A minibinder for a Ureibacillus core-binding domain protein

A phenylalanine stands in the middle of a helical site on the target, a core-binding (CB) domain-containing protein from Ureibacillus. An 82-residue minibinder meets it mainly through its second and fourth helices.

Target sequence: MILNKTSEQQALALSYEKVMQELSGYWKNDQWDPLDCPLYKKGAKIKKQSIKFKDTLNPRIKNELKYYFFKRLTNSEINMVTVWSNSSAINRLQDFILRFYSDIGSILDIPYEKFSIHYKTYLLEHGKSNFTVKGYLQLYNRIYSFFLDWYDQRQETEKDIWDVRKLDIDYNNSSYSYVINFTSIPMPFRNLAKRYIQKRVLIQESLSWGSAIQTMAKLQEFFKYIYKLFIAK

Starting binder: MTFDDLLRDFARENPDFSDEQIRELARFFNEYAEASRAFFSEDMTPADALAAARRLERAEDDIDFEAFEKFLFFVLREMKRR

Here is the predicted structure of the unmutated complex.
């Protein structure tokens, strides 16, 4: 872990360089007029107000915000109607960062819990309803989670949630069961469970992805029992 | 039932495993438990955390997953008997 510190810093720098390289043309602008957007379809019912990225915002944070929306829009994970309808939430998040976190270089620089509590308090003090606060916090959560994953340079097999589509193996696409979540395994045994699944599925290829998903329930049961025998009493 | 009881019963049902293989499996779970317990200590220092991480990593590299798998299914079966 200490021996990998420089490698992590280099990987983070390379991931950010990719953000900068992919943001081009319209998406690099500080103002996104919905009618000029490459994804705009004539006749769409979209709020006409532009999304603006504030000039005084730290450029790296600004580019992270742009990249989040750019990537999800171009991957068809969110549509223009939703994004431009959230212009107030996007603007408020920037104002909050400018006021209280102007010196950070990444959305990830502030612990999630600290930022969330502070932002919630700020929104309530500015008269936002609990319903609106939930929506604004959810935007922050989605941006934070996106970059947590984006900057995570660990091989997929070192992560806590594995997506088979990133693992370069054959799998049955018809079930749409793409994910194994190791957080169901007691933390002391989580890496062991990962190495077991890695061995059987990726190295030996003696267990299919679908069977591995079913095996996770058995691993959870086994490790909870072993945990009680050794650790919890 | 203790972990030692489970291992003893496992060895009896799997005579193809040598005494050394059984001892290695026992060593693995004991070392893994020790390192994991340190991980949950309230007084963990950075040095203790690094030491625990290296012990877990070494244990993960050394394990015989074929023996591990057979033990895993044996334990699950024994849990159903209870």
């Amino acid at each position: 872990m200490i021996l990998n510190k420089t490698s992590e810093q280099q990987a983070l720098a390379l991931s950010y360089e990719k953000v900068m390289q992919e943001l081009s043309g319209y998406w690099k602008n500080d103002q996104w007029d919905p009618l000029d957007c490459p994804l705009y379809k004539k006749g769409a019912k979209i709020k006409k107000q532009s999304i603006k990225f504030k000039d005084t915002l730290n450029p790296r944070i600004k580019n992270e915000l742009k990249y989040y929306f750019f990537k999800r829009l171009t991957n068809s994970e969110i549509n223009m109607v939703t994004v431009w309808s959230n212009s107030s939430a996007i603007n408020r998040l920037q104002d909050f960062i400018l006021r209280f976190y102007s010196d950070i270089g990444s959305i990830l620089d502030i612990p999630y819990e600290k930022f969330s509590i502070h932002y919630k308090t700020y929104l309530l003090e500015h008269g936002k309803s609990n319903f609106t606060v939930k929506g604004y916090l959810q935007l922050y959560n989605r941006i934070y989670s996106f970059f947590l994953d984006w900057y995570d340079q660990r091989q997929e097999t070192e992560k806590d949630i594995w997506d088979v589509r990133k693992l370069d193996i054959d799998y049955n696409n018809s079930s749409y069961s793409y994910v194994i979540n190791f957080t169901s395994i007691p933390m002391p045994f989580r890496n062991l469970a990962k190495r077991y699944i890695q061995k059987r599925v990726l190295i030996q290829e003696s267990l299919s992805w679908g069977s591995a998903i079913q095996t996770m329930a058995k691993l959870q049961e086994f490790f909870k029992y072993i945990y009680k025998l050794f650790i919890a009493k | 039932m203790t972990f030692d009881d489970l291992l003893r019963d496992f060895a009896r049902e799997n005579p193809d495993f040598s005494d050394e293989q059984i001892r290695e499996l026992a060593r693995f779970f004991n070392e893994y438990a020790e390192a994991s317990r340190a991980f949950f200590s309230e007084d963990m220092t950075p040095a203790d955390a690094l030491a625990a991480a290296r012990r877990l990593e070494r244990a993960e590299d050394d394990i015989d997953f074929e023996a591990f798998e057979k033990f895993l299914f044996f334990v699950l079966r024994e849990m159903k008997r209870r």

That phenylalanine, target F222, belongs to a nonpolar surface that includes F189, L192, F223 and F230 and is bordered by the basic residues R195, K199 and R200. Every residue discussed with a number above 82 is the target's; the rest are the binder's.

All structures and effects described here come from computation, with none measured by experiment. Each round is compared with the parent sequence, the best design up to that point, and its substitutions are carried forward only if they improve on it.

1. Carrying F3L+E60R, the binder forms an interaction predicted to be weaker than that of the parent sequence. Binder E60, on helix 3, lies against target N191 and R195. Arginine puts a positive charge beside R195, so repulsion is a likely cost. On helix 1, L3 keeps the contact that F3 makes with target F230, although binder L6 leaves Y225. Either substitution may contribute.

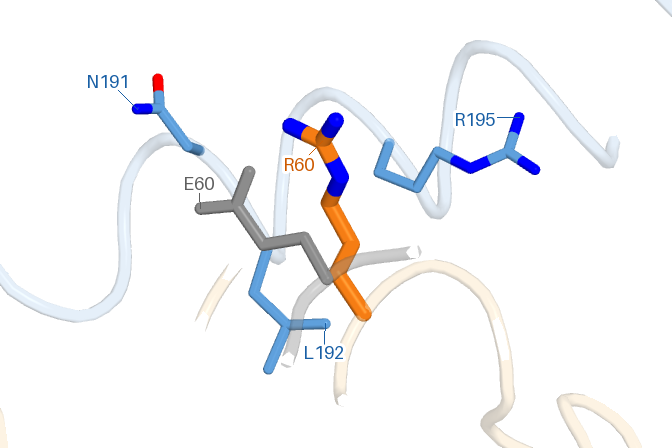
E60R beside target N191, L192 and R195, with the old side chain in gray, the new one in orange and target residues in blue. Only one of the repeated predictions is pictured each time, with dashes for its possible hydrogen bonds; a bond that most other predictions lack is treated as absent in the text.

2. Benchmarked against the parent sequence, the E60R+L76Y variant ranks lower for predicted binding. R60 again sits near the like charge of target R195. On helix 4, tyrosine at 76 retains contact with target K218 and E221 but loses the leucine's contact with F222, perhaps because the larger ring fits poorly there. A new salt bridge from binder K80 to E221 does not appear to compensate.

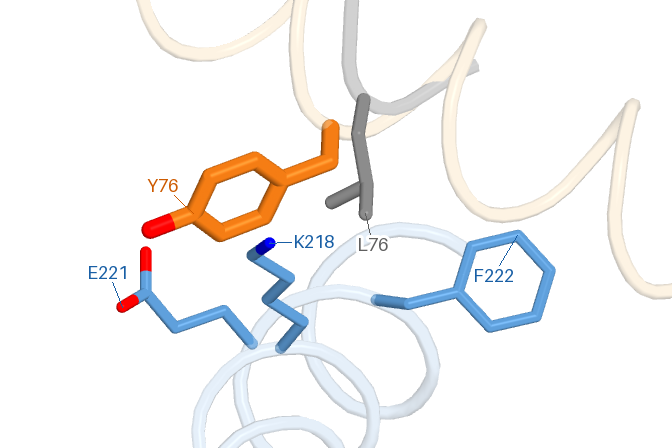
L76Y with target K218, E221 and F222.

3. S36A+F40M makes the binder engage the target about as well as before, by prediction. Both helix 2 positions change partners: residue 36 moves from target P188 to Y227, and residue 40 from M187 and P188 to Y227 and I231. Binder F39 and L56 take up contact with P188, suggesting an even exchange of nonpolar surface. The parent sequence stays.

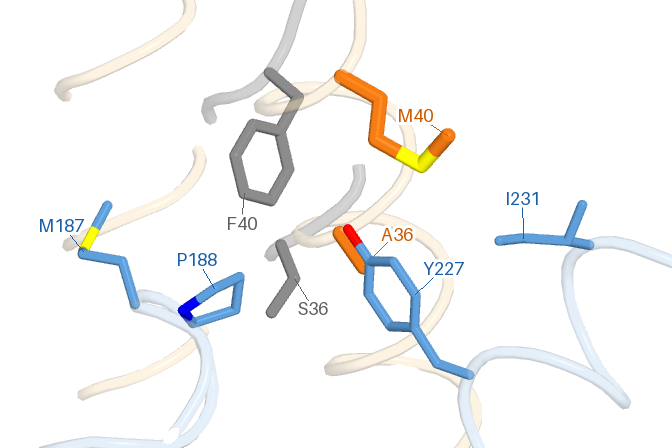
S36A+F40M with target M187, P188, Y227 and I231.

4. The binder is altered by F68E+R82Q, and its modelled grip on the target loosens. F68, on helix 4, rests among target L192, Y196, F222 and F223; glutamate finds no lasting partner there, and the binder shifts position. The terminal Q82 keeps the hydrogen bond to target Y225 but loses the arginine's packing. Replacing a ring with a charge in nonpolar surroundings is probably the greater cost.

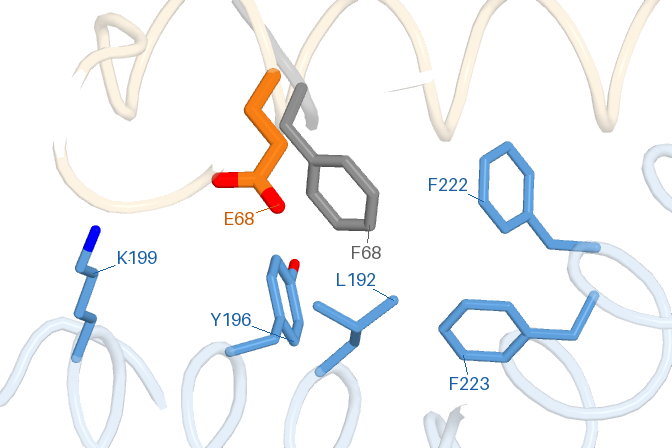
F68E with target L192, Y196, F222 and F223.

5. The call for F3M+E69I is that predicted binding is sharply down. Binder E69, on helix 4, forms a hydrogen bond to target Y196 and a salt bridge with R200. Isoleucine still lies against Y196 but can make neither polar interaction. Since M3 preserves the contact with target F230, loss of the carboxylate is the likelier explanation.

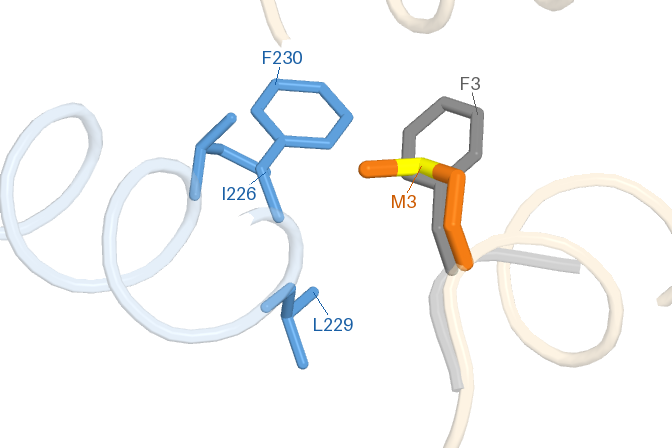
F3M with target I226, L229 and F230.

6. With E57D+I63V, the computed interaction is weaker than that of the parent sequence. Position 57, on helix 3, has no persistent target contact with either acid. I63, in the loop before helix 4, rests on target L192, which the shorter valine only grazes. The missing carbon may therefore matter, although aspartate could also make helix 3 less stable.

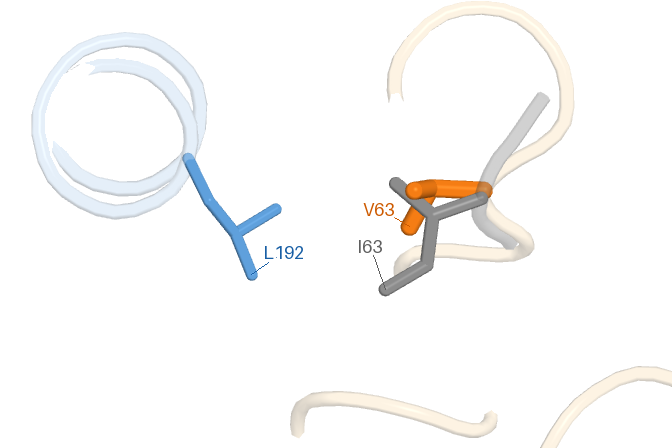
I63V near target L192, with the old binder superimposed on the new pose.

7. Set against the parent sequence, the Y32F+F65L variant ranks higher for predicted binding. Residue 32, on helix 2, gives up its hydrogen bond to the target P188 backbone and its contact with L192, and settles among P188, F189 and Y227. Binder F28 and F29 now reach F189, and E60 gains a hydrogen bond to N191. On helix 4, L65 keeps target R195 and K199 while releasing L192 and Y196. Closer aromatic packing around F189 may outweigh the losses, but the two effects cannot be separated. Both substitutions enter the parent sequence.

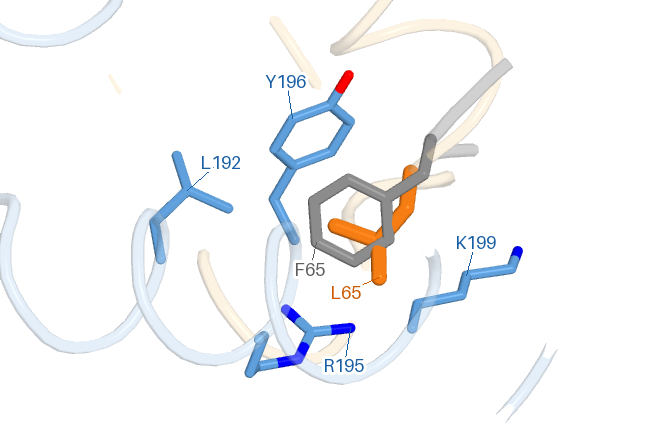
F65L with target L192, R195, Y196 and K199.

8. F3M+F28L is predicted to make the binder hold the target less well. M3 touches target I226 and F230, just as F3 does. On helix 2, however, leucine at 28 loses F189 and only brushes L192, both of which the phenylalanine covers. The ring's reach seems useful here, though methionine may also be a poorer fit at 3.

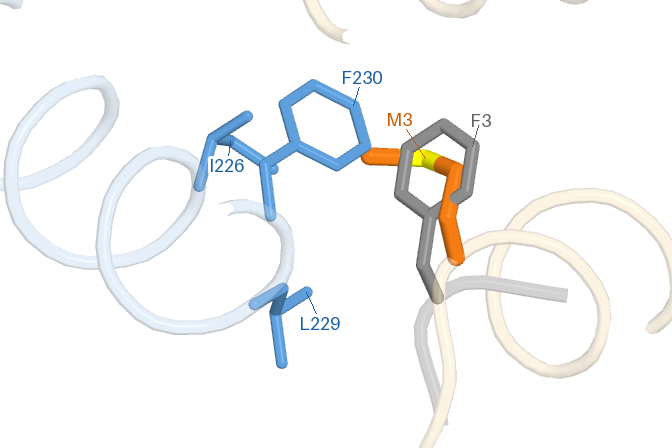
F3M near target I226, L229 and F230.

9. The binder is altered by L65R+E69K, and its predicted grip is greatly loosened. No reliable bound arrangement emerges, so the new contacts are unknown. In the parent sequence, L65 lies along target R195 and K199, and E69 pairs with R200. The substitutions remove that acid and bring positive charges toward an already basic patch, which plausibly repels them.

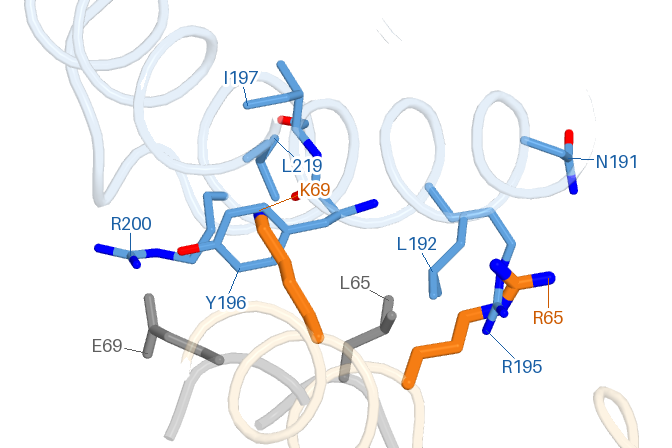
L65R+E69K superimposed on the earlier design's pose, with target residues including R195, Y196 and R200.

10. For F32Y+L76Y, the call is that computed binding falls steeply. The restored tyrosine at 32 touches target P188 and F189 but loses Y227, without recovering its original hydrogen bond. Y76 loses target F222, as in round 2. Both substitutions give up contact with a target ring, which may explain the decline, though their shares are unknown.

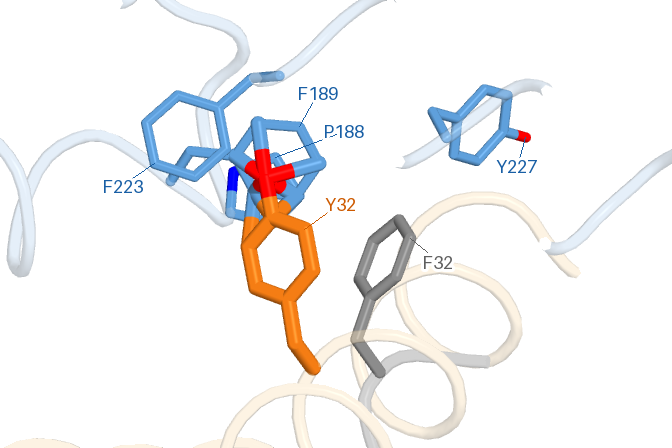
F32Y with target P188, F189, F223 and Y227.

11. Carrying L65V+V75T, the binder is expected to interact more weakly than the parent sequence. V65 keeps target K199 but exchanges R195 for Y196 and R200, while binder F28 and F29 lose F189. T75, on helix 4, still meets target F222 and Y225, now with a hydroxyl in place of a methyl group. Both the added polarity and the disturbed packing could be responsible.

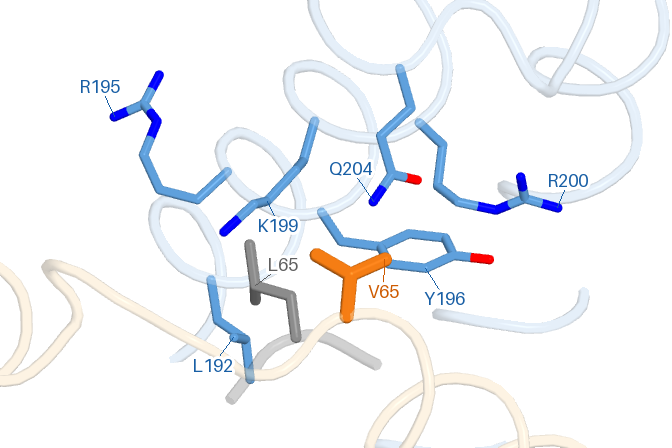
L65V with target R195, Y196, K199 and R200.

12. Benchmarked against the parent sequence, the L65Y+M79F variant ranks far lower for predicted binding. The variant cannot be placed on the target with confidence, so contacts do not explain the result. Both substitutions add rings to helix 4, where L65 meets target R195 and K199, and M79 meets E221 and Y225. Bulk at 65 alone is a doubtful cause, since the starting binder accommodates phenylalanine there.

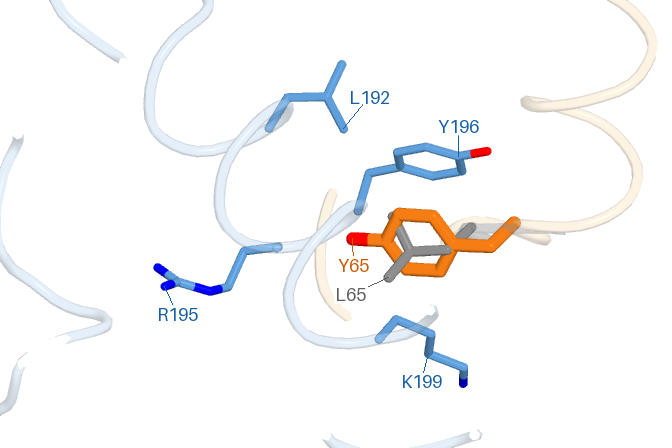
L65Y with target L192, R195, Y196 and K199.

13. L72F+M79I makes the binder hold the target better in the model. On helix 4, F72 keeps the leucine's contacts with target L219 and F222 and extends to T215 and K218. I79 has the same partners as methionine, E221 and Y225. The wider coverage by the ring is the visible gain, although a better fit of the compact isoleucine may contribute. Both substitutions are carried forward.

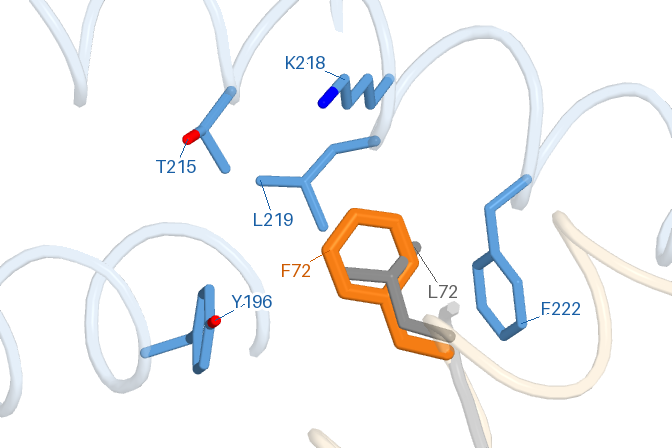
L72F with target T215, K218, L219 and F222.

14. The binder is altered by F28Y+S36Q, and its predicted grip stays much as it was. Y28 covers target F189 and L192 as phenylalanine does, suggesting that the hydroxyl is tolerated. Residue 36 remains at the margin, trading a glancing contact with target I231 for similarly faint ones with P188 and Y227. Neither substitution is kept.

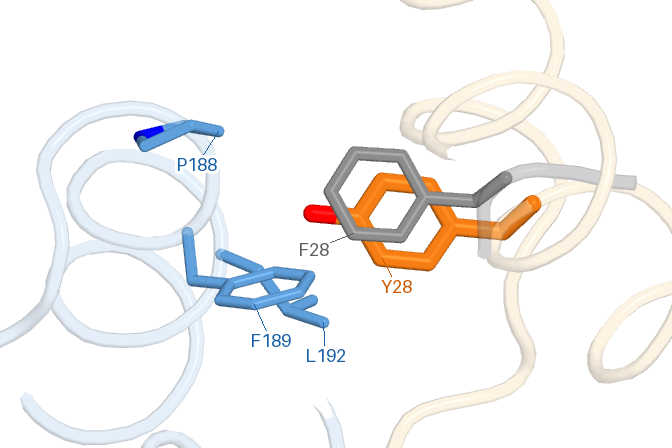
F28Y with target P188, F189 and L192.

15. The call for E60G+D61K is that modelled binding is down. Glycine retains the backbone hydrogen bond to target R195 but loses the glutamate's hydrogen bond to N191 and its packing against N191 and L192. It may also destabilize helix 3. K61 gains a backbone hydrogen bond to R195, yet the pair replaces two acids with a net positive charge, which probably suits this basic edge poorly.

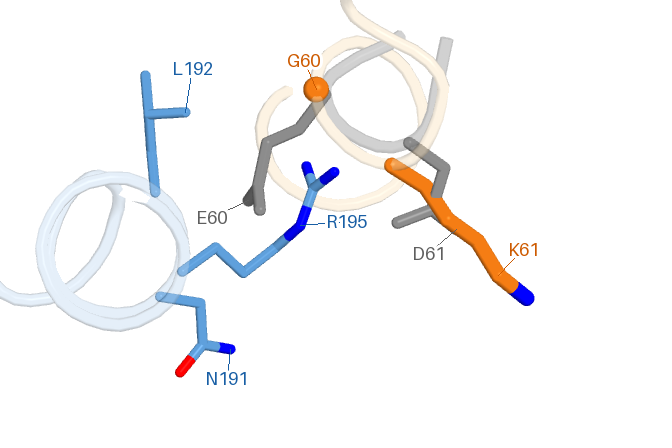
E60G+D61K with target N191, L192 and R195.

16. Carrying F29V+F71L, the binder forms a predicted interaction far weaker than that of the parent sequence. F29 reaches from helix 2 to target F189, F222, F223, I226 and F230, whereas valine retains only F230. On helix 4, L71 scarcely reaches F222, on which F71 rests. Together, the smaller side chains probably leave the nonpolar center underfilled.

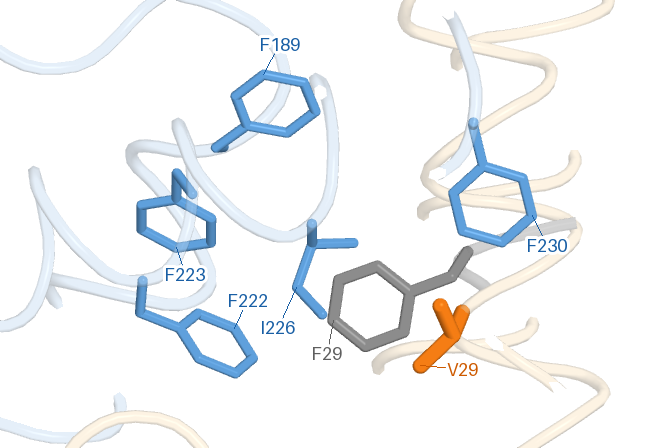
F29V with target F189, F222, F223, I226 and F230.

17. Compared with the parent sequence, the F28Y+I63V variant ranks lower for predicted binding. Y28 keeps target F189 and L192 and adds a hydrogen bond to the P188 backbone. V63 gains a backbone hydrogen bond to target R195 but loses L192. Because F28Y appears tolerated in round 14 and I63V also accompanies a decline in round 6, the shorter loop residue is the likelier cause.

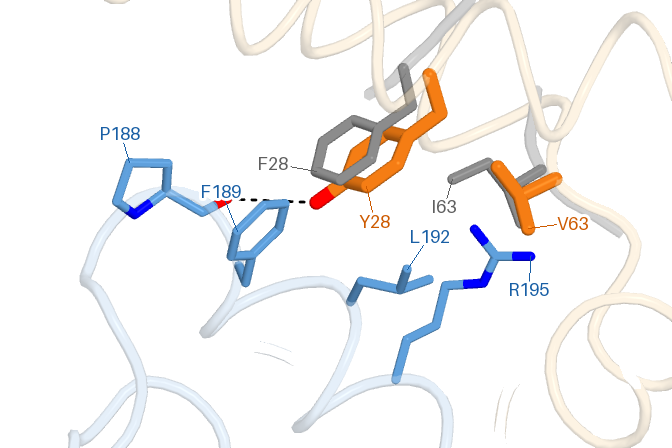
F28Y+I63V with target P188, F189, L192 and R195.

The best design overall is that of round 13, which carries Y32F+F65L+L72F+M79I. Its predicted binding is far better than that of the starting binder, and its interface is modelled with confidence.

Final binder: MTFDDLLRDFARENPDFSDEQIRELARFFNEFAEASRAFFSEDMTPADALAAARRLERAEDDIDLEAFEKFFFFVLREIKRR

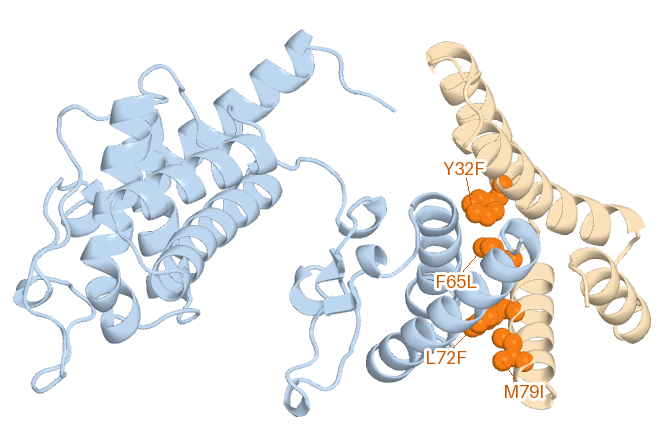
The whole final complex, with the target in pale blue, the binder in pale orange and side chains that differ from the start as orange spheres.

The predictions favor a binder that covers the target's nonpolar center with aromatic rings: F28, F29 and F32 around target F189, and F68, F71 and F72 around F222. Aliphatic side chains suit the margins, with I63 on target L192, L65 along R195 and K199, and V75, L76 and I79 along the helix bearing F222 and Y225. The basic edge favors acids, with binder E69 engaging Y196 and R200, and E60 beside N191 and R195. Binder positions 36 and 40 appear more permissive.

Because the substitutions come in pairs, these preferences for single positions remain inferences. With that limit, the predictions argue against positive charge near the basic edge, loss of the acid at 69, charge at 68, smaller side chains at 28, 29, 63 or 71, and a tyrosine at 76 that gives up contact with target F222.